The starting design was a 64-residue minibinder that laid its second and third helices against a helix and a neighbouring strand of an archaeal MobA-like NTP transferase domain-containing protein.

Target sequence: MIGTVILAAGESKRMGRPKLLLEVKGERVIDRVVNSFKDVADEVVVVLGHEPENLIPILGELEVRWEINEEYQEGMVSSIKTGVKTLKDCEALFLALGDQSIIKQDFLNAAIGAWKNGAKLVSPIHEDKKGHPVLFDQSLFEEILSLKREETLRKVIHEHDEDHELIDAGKWAIMDFDTPEDYQAVKEKF

Starting binder: SAQEKVDSLSPEEQDHLARRLYVEAYFVLRANGVPLNTAGGAKELVDKLKAMTPAERIEWIRAQ

This is the structural model for those sequences.
């Protein structure tokens, strides 16, 4: 059973609007992220934090699980832990960013294949940069849950470099969606 | 009354309140042990509250 944790807990406004609700070709960014996983993941949870009221009705329309991380201000690790706790019975989890408007299906399928062949971690890579989403085997869940607030997933990843498979992916895997230029670049591709 | 409180708000404030009431309902139901950890449960909560006015949502939450 493969699960997906979608991180949507941070502040994300652009031009007075929640970034995850901005549209690309008539589709909200959050819809695109959720829909990317519906054919590959058995369980999906969206982890909310900042102003969850902006997303809850939309997530209900999408019929996707969500959880509120009340400790979201402690940093991304607290939201990752919320998602891992929620889906702890899965054999592996994708960790995805809620604002990543392009996620390619061929990567998701290749990552699951690598995991089935023994990889404990699978990341997309482009131009020597690791991106998202990342696949984690359940054997790593307790290490993730043990991270301190000042630590990051990099700690767990570095401890498992030998079991970490990197899959060549496109620029989509490392794109920031933080600036007007990033948003415009995505709109131009469609 | 809940209706009087809602009526005292601007339209923008009423919209914000209506959205915040989803959050309040989530925490009340979670505190009461109601399972919200499925896609169906999440949809059921949203559909239930969508059918209510903000004042009705307040009264329903208080009764839980």
């Amino acid at each position: 059973m493969i699960g997906t944790v979608i991180l949507a807990a941070g502040e994300s406004k652009r031009m007075g609007r929640p970034k995850l609700l901005l549209e690309v070709k008539g589709e909200r960014v959050i819809d695109r992220v959720v829909n990317s996983f519906k054919d590959v993941a058995d369980e999906v949870v969206v982890v909310l934090g900042h102003e969850p009221e902006n997303l809850i009705p939309i997530l209900g329309e999408l019929e996707v699980r969500w959880e509120i991380n009340e400790e979201y201000q402690e940093g991304m690790v607290s939201s990752i832990k919320t998602g891992v706790k929620t889906l702890k019975d899965c054999e592996a989890l994708f960790l995805a960013l809620g604002d990543q408007s392009i996620i390619k299906q061929d990567f998701l399928n290749a990552a699951i294949g690598a995991w089935k062949n023994g990889a404990k971690l699978v990341s997309p890579i482009h131009e020597d940069k690791k991106g998202h989403p990342v696949l984690f085997d359940q054997s790593l869940f307790e290490e993730i849950l043990s991270l301190k607030r000042e630590e990051t997933l990099r700690k767990v990843i570095h401890e498992h470099d030998e079991d970490h498979e990197l899959i060549d992916a496109g620029k989509w895997a490392i794109m920031d969606f933080d600036t007007p230029e990033d948003y415009q670049a995505v709109k131009e591709k469609f | 009354s809940a209706q009087e409180k809602v009526d005292s708000l601007s339209p923008e404030e009423q919209d914000h309140l209506a959205r915040r009431l989803y959050v309040e309902a989530y925490f009340v139901l979670r505190a009461n042990g109601v399972p919200l950890n499925t896609a169906g449960g999440a949809k059921e909560l949203v559909d239930k509250l969508k059918a209510m006015t903000p004042a009705e949502r307040i009264e329903w939450i208080r009764a839980q």

All structures were computed, and whether an edit helped or harmed binding was likewise predicted, never measured.

On binder helix 2, Arg19, Arg20 and Val23 gathered around target Glu53, Tyr22 lay on target Ile56 and Pro57, and Tyr26 and Phe27 covered the target stretch from Trp66 to Glu70. A binder loop met target Arg65, and helix 3 ran across target Trp66 toward Glu61. Each candidate was made from, and compared with, the best binder so far, called the template.

The first candidate changed Arg19 to Tyr and Thr38 to Asp. Arg19 had rested on target Glu53 and hydrogen-bonded to Asn54, while Thr38 grazed target Arg65. The pair was predicted to be strongly deleterious. No reliable pose emerged, though losing a positive charge beside a glutamate was a plausible cost.

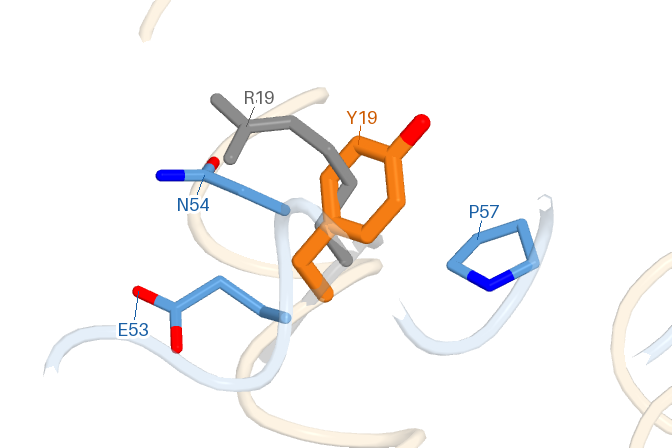
Arg19 to Tyr, overlaid on the template pose, with the old side chain gray, the new one orange, and target Glu53, Asn54 and Pro57 blue. Throughout, dashed lines are the polar contacts of just the one model drawn; the text goes by what most predictions agree on, which may be fewer bonds.

Tyr22 to Trp and Lys43 to His altered the residues lying against target Ile56 and Pro57 and against target Glu63, respectively. This candidate came out far behind in the prediction. Its placement was uncertain; the larger ring may have fitted poorly, or histidine may have been a weak substitute for a charged lysine.

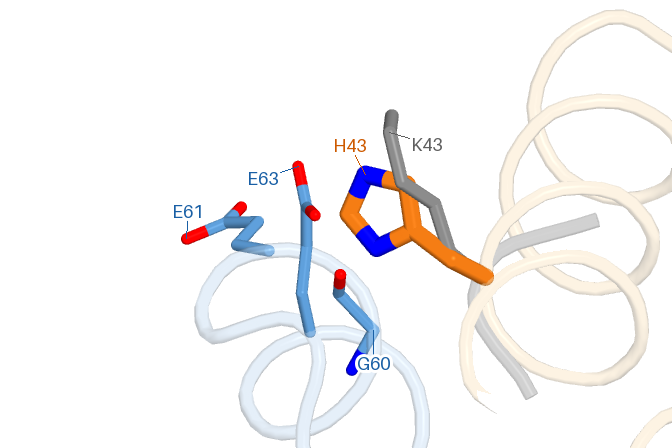
Lys43 to His, overlaid on the template pose, near target Gly60, Glu61 and Glu63.

Next came Tyr26 to Phe with Gly40 to Lys. Tyr26 had touched target Trp66 and Ile68 and hydrogen-bonded to Glu67 and the Ile68 backbone; Gly40 had no lasting contact. The edits were predicted to be beneficial, and both entered the template. Phe26 kept the ring contacts without the hydrogen bonds, and binder Val46 reached target Trp66. Lys40 found no steady partner, although its charge may have suited the acidic surface.

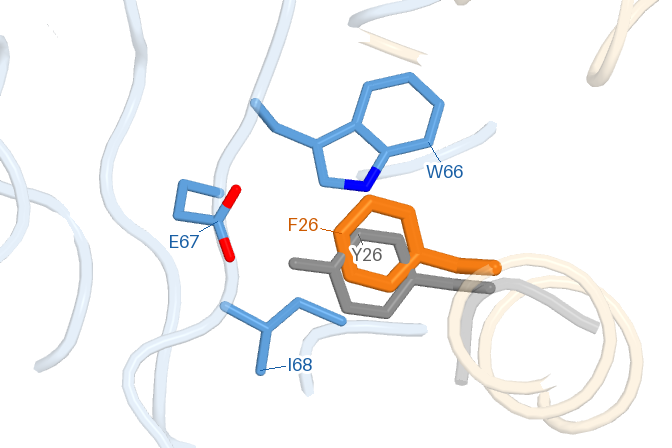
Tyr26 to Phe beside target Trp66, Glu67 and Ile68.

His16 to Lys, Tyr22 to Val and Lys43 to Tyr were tried together. On the target, His16 had brushed Glu53, Tyr22 had covered Ile56 and Pro57, and Lys43 had met Glu63. The prediction put this candidate behind. The binder sat differently, with Lys16 free, Val22 on target Glu53, and Tyr43 against target Pro57 and hydrogen-bonded to Glu61. Shrinking residue 22 perhaps removed a support for the original pose.

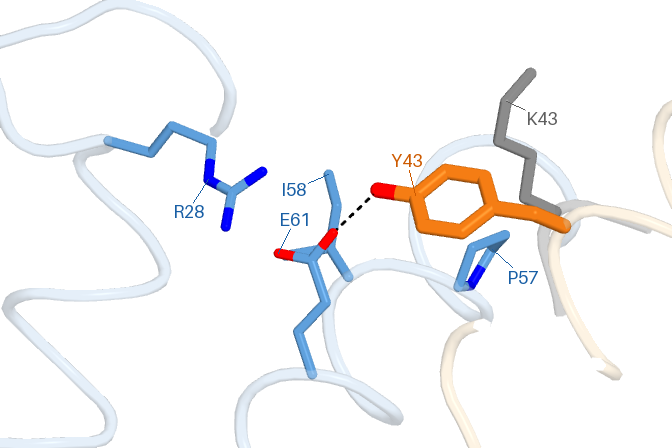
Lys43 to Tyr, with the old binder overlaid on the new pose, near target Arg28, Pro57, Ile58 and Glu61.

Arg20 to Leu changed a residue leaning on target Glu53, and Phe27 to Arg replaced a ring lying on target Ile68 and Glu70. Together they came out far ahead in the prediction and were carried forward. Leu20 still touched Glu53, Arg27 formed a salt bridge with Glu70, and binder Ala42 gained contact with target Arg65. The new charge pair was a likely contributor, but neither edit was tested alone.

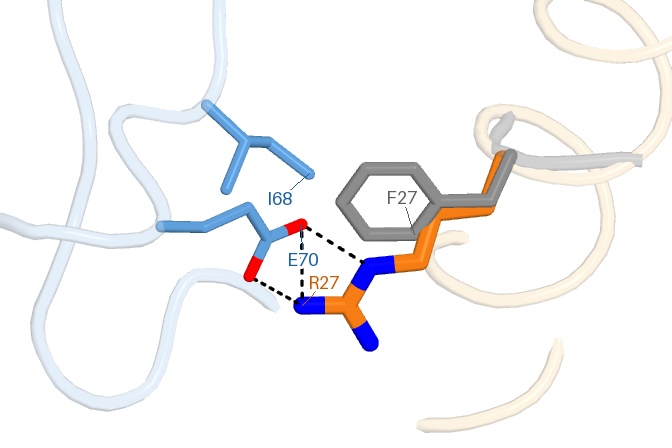
Phe27 to Arg beside target Ile68 and Glu70.

Another candidate combined Arg19 to Gln, at the contact with target Glu53, and Ala39 to Glu, where a methyl group had nestled against target Glu63 and Val64. The predicted effect was strongly deleterious. No dependable complex was obtained. Both edits made the binder more negative near target glutamates, which suggested repulsion.

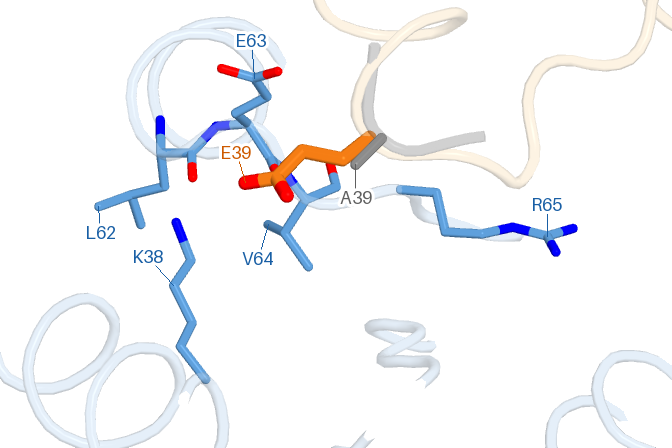
Ala39 to Glu, overlaid on the template pose, near target Glu63, Val64 and Arg65.

Arg19 to Met was then paired with Lys40 to Glu. The arginine had lain along target Glu53, and the lysine had only skimmed target Glu63. This pair fell far behind in the prediction, with no trustworthy pose. Methionine offered length without charge, so an electrostatic penalty was again possible, from either edit.

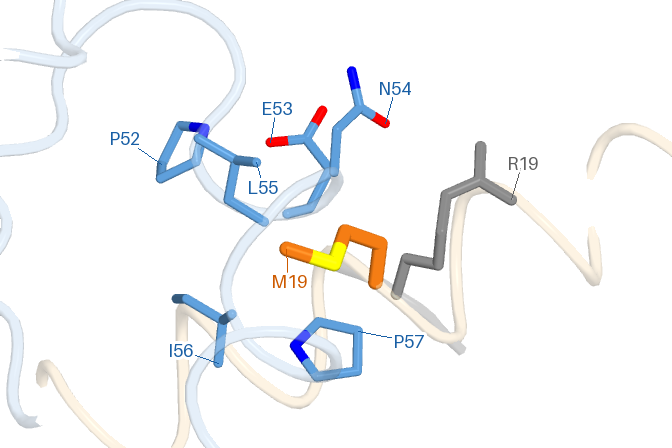
Arg19 to Met, overlaid on the template pose, beside the target stretch from Pro52 to Pro57.

Leu20 to His and Arg27 to Asp replaced the contact with target Glu53 and the salt bridge to target Glu70. They were predicted to be highly deleterious. The binder could not be placed with confidence, but an aspartate facing Glu70 would be expected to turn attraction into repulsion.

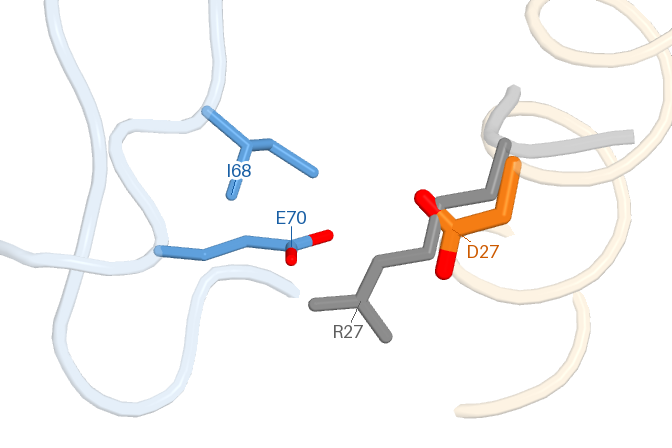
Arg27 to Asp near target Ile68 and Glu70.

The next candidate carried Leu20 to Arg, Arg27 to Ser and Val46 to Leu. Leu20 had touched target Glu53, Arg27 had paired with target Glu70, and Val46 had sat among target Ile56, Pro57, Gly60 and Trp66. It came out far behind in the prediction, its pose unresolved. Serine could not supply the salt bridge, and leucine may have crowded the valine's niche.

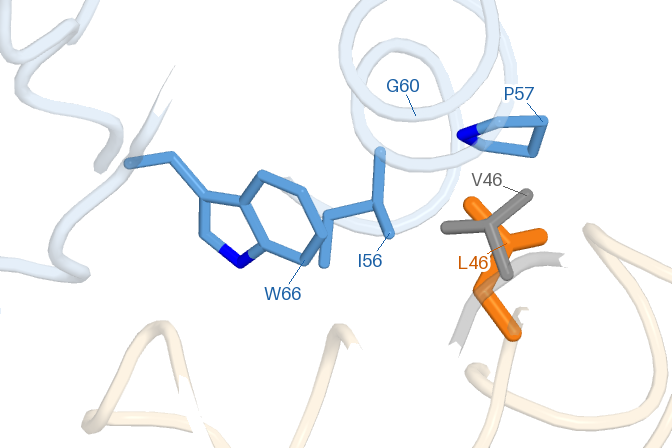
Val46 to Leu among target Ile56, Pro57, Gly60 and Trp66.

Leu20 to His, Arg27 to Trp and Lys43 to Arg changed the partners of target Glu53, Glu70 and Glu63, respectively. A large deleterious effect was predicted. His20 hardly reached Glu53, Trp27 lay on target Ile68 and Glu70, Arg43 kept its neighbour, and binder Ala42 lost target Arg65. Aromatic packing apparently did not replace the charge pair.

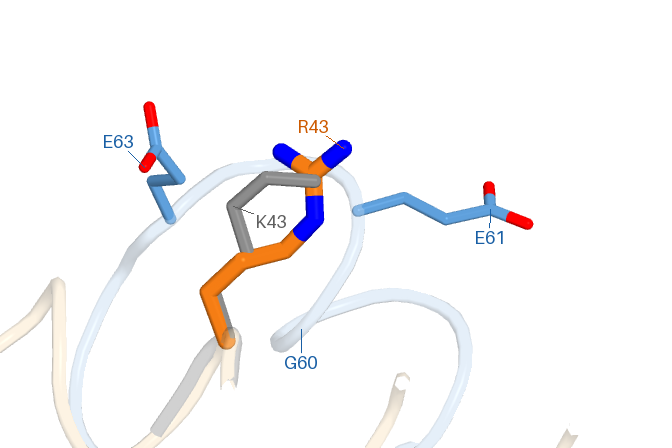
Lys43 to Arg near target Gly60, Glu61 and Glu63.

Asn37 to Phe altered the loop residue whose backbone hydrogen-bonded to target Arg65, while Lys50 to Tyr altered the salt-bridge partner of target Glu61. The prediction left this candidate far behind and gave no convincing pose. The missing charge or a reshaped loop could have been responsible.

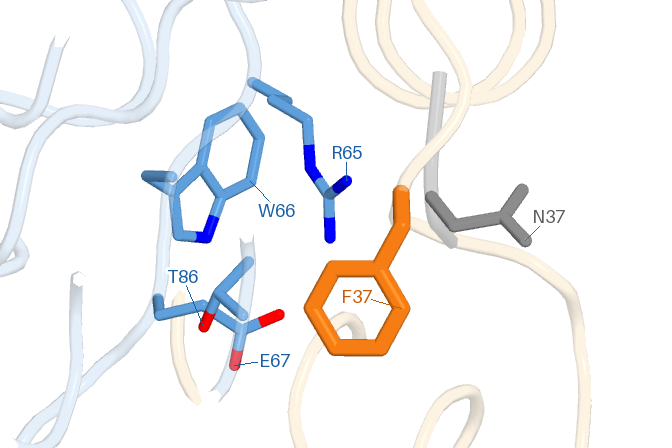
Asn37 to Phe, overlaid on the template pose, near target Arg65, Trp66, Glu67 and Thr86.

Tyr22 to Trp returned, now with Leu36 to Glu. Tyr22 had rested on target Ile56 and Pro57, and Leu36 had lightly touched target Arg65. The combination was predicted to be strongly deleterious. As with the earlier Trp22 candidate, no pose was secure, hinting that the indole was too bulky, although each carried a second edit.

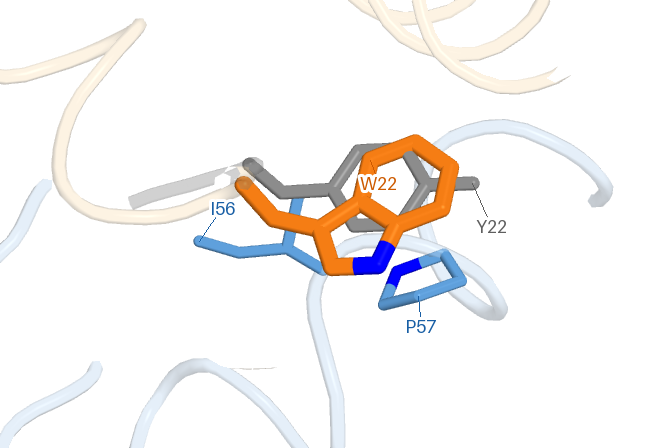
Tyr22 to Trp beside target Ile56 and Pro57.

Phe26 to Tyr restored the hydroxyl on the ring against target Trp66 and Ile68, and Ala31 to Arg changed a residue with no regular partner. This candidate came out far behind in the prediction. Tyr26 regained its hydrogen bonds and Arg31 stayed free, but binder Ala39, Ala42 and Val46 lost contact with target Glu63, Arg65 and Pro57, respectively. Those bonds may have come at the expense of helix 3 packing.

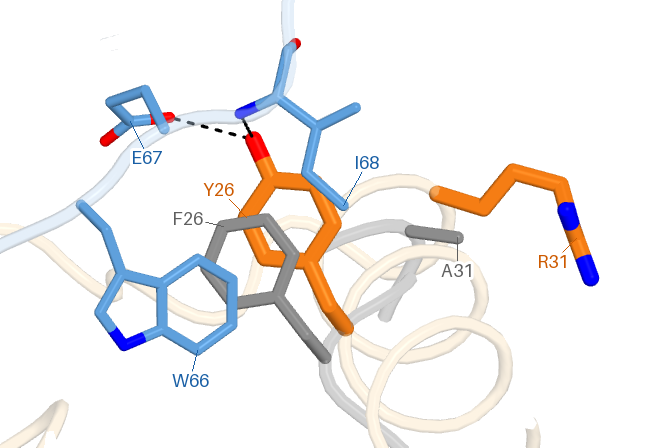
Phe26 to Tyr and Ala31 to Arg, with target Trp66, Glu67 and Ile68.

His16 to Glu, Phe26 to Asp and Ala42 to Gln followed. His16 had hydrogen-bonded to target Glu53, Phe26 had covered target Trp66 and Ile68, and Ala42 had touched target Arg65 and Trp66. The set was predicted to be beneficial and became the template. Glu16 made no steady contact, Asp26 hydrogen-bonded to Trp66, and Gln42 kept the alanine's contacts while bonding to the Trp66 backbone. Binder Ala39 also reached Arg65. Polar bonds at the strand seemed to outweigh the lost ring, though the credit could not be divided.

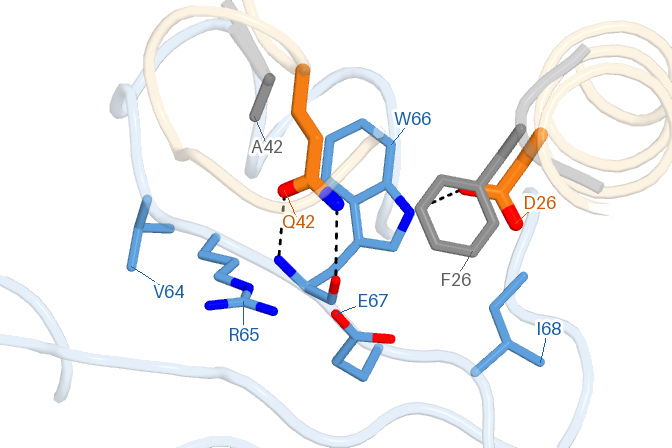
Ala42 to Gln and Phe26 to Asp along the target stretch from Val64 to Ile68.

Leu36 to His and Gln42 to Trp replaced a glancing contact with target Glu67 and the side chain bonded to the target Trp66 backbone. The prediction placed them far behind. His36 had no stable partner, and Trp42 lay on target Arg65 and Trp66 without the bond. Binder Asp26 lost its hydrogen bond too, and Ala39 left target Val64 and Arg65, as though the large ring had pushed its neighbours away.

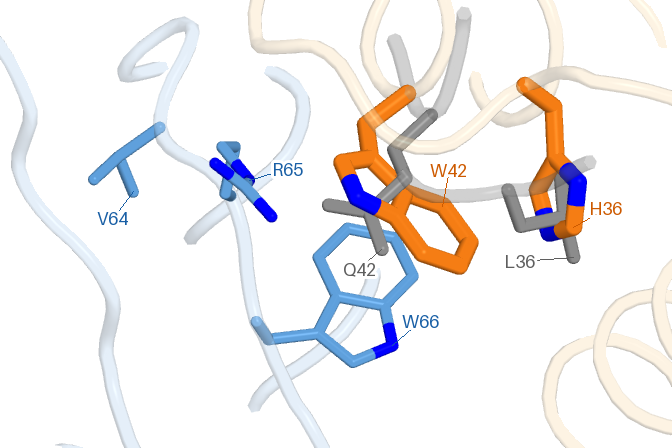
Gln42 to Trp and Leu36 to His, with target Val64, Arg65 and Trp66.

Leu36 to Arg, Gln42 to Ser and Lys50 to Arg changed the residues that met target Glu67, Arg65 with Trp66, and Glu61, respectively. They were predicted to be deleterious. Arg50 preserved the salt bridge, and binder Arg36, Ser42, Asp26 and Leu45 all pressed against Trp66. However, the backbone bond was gone and binder Ala39 lost Arg65; serine was probably too short.

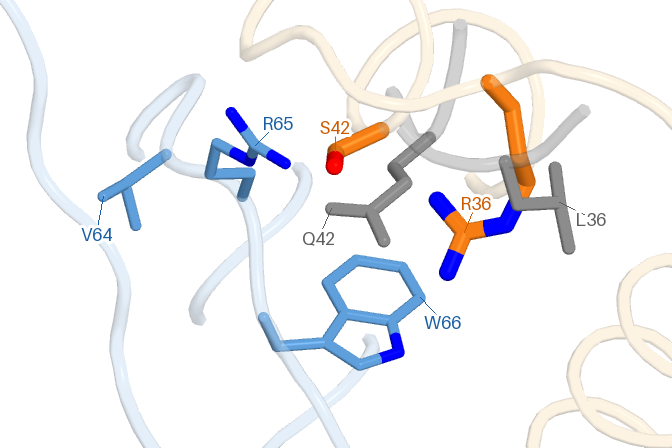
Gln42 to Ser and Leu36 to Arg, with target Val64, Arg65 and Trp66.

Leu20 to Ala and Gln42 to Asn shortened the side chains on target Glu53 and on target Arg65 and Trp66. This candidate came out behind in the prediction. Ala20 scarcely met Glu53, Asn42 touched Trp66 without bonding, and binder Ala39 lost Arg65. Binder Arg30 bonded to the Trp66 backbone instead, and Asp26 reached target Ile68, but these gains apparently did not offset the shorter side chains.

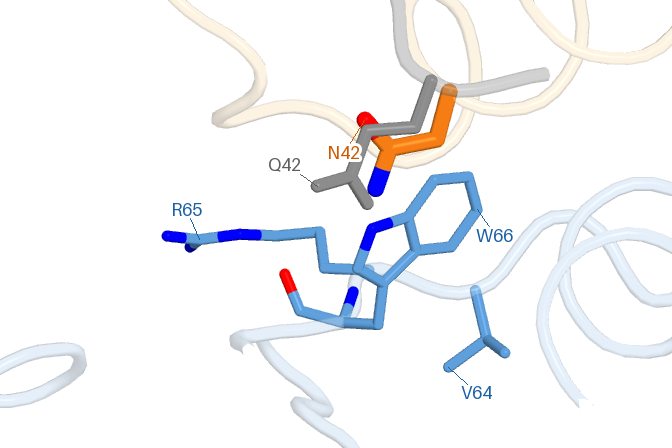
Gln42 to Asn beside target Val64, Arg65 and Trp66.

The best design of the series therefore carried His16 to Glu, Arg20 to Leu, Tyr26 to Asp, Phe27 to Arg, Gly40 to Lys and Ala42 to Gln. It came out far ahead of the start in the prediction, with a confidently modelled interface.

Final binder: SAQEKVDSLSPEEQDELARLLYVEADRVLRANGVPLNTAKGQKELVDKLKAMTPAERIEWIRAQ

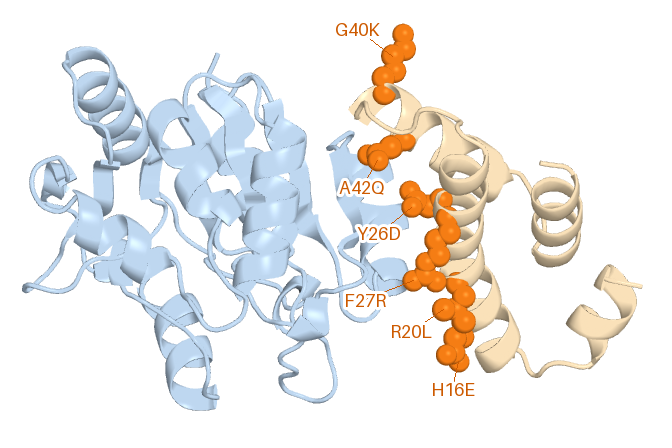
The whole final complex, with the target pale blue, the binder pale orange, and side chains that differ from the start as orange spheres.

Overall, the predictions favored positive side chains facing this target's glutamates. Binder Arg27, Arg30 and Lys50 formed salt bridges with target Glu70, Glu67 and Glu61, while binder Arg19 and Lys43 lay against target Glu53 and Glu63. The target helix was covered by the largely nonpolar binder residues Leu20, Tyr22, Val23 and Val46. Along the target strand, the preferred binder had a backbone hydrogen bond from Asn37, a small Ala39, and Asp26 together with a Gln42 long enough to reach the backbone of target Trp66.

The predictions disfavored candidates that removed the positive charge at binder positions 19, 27 or 50, added acids at 36 or 38 to 40, resized Tyr22, enlarged Val46, or replaced Gln42 with something shorter or bulkier. Because every candidate combined edits, each of these single-position preferences remained an inference.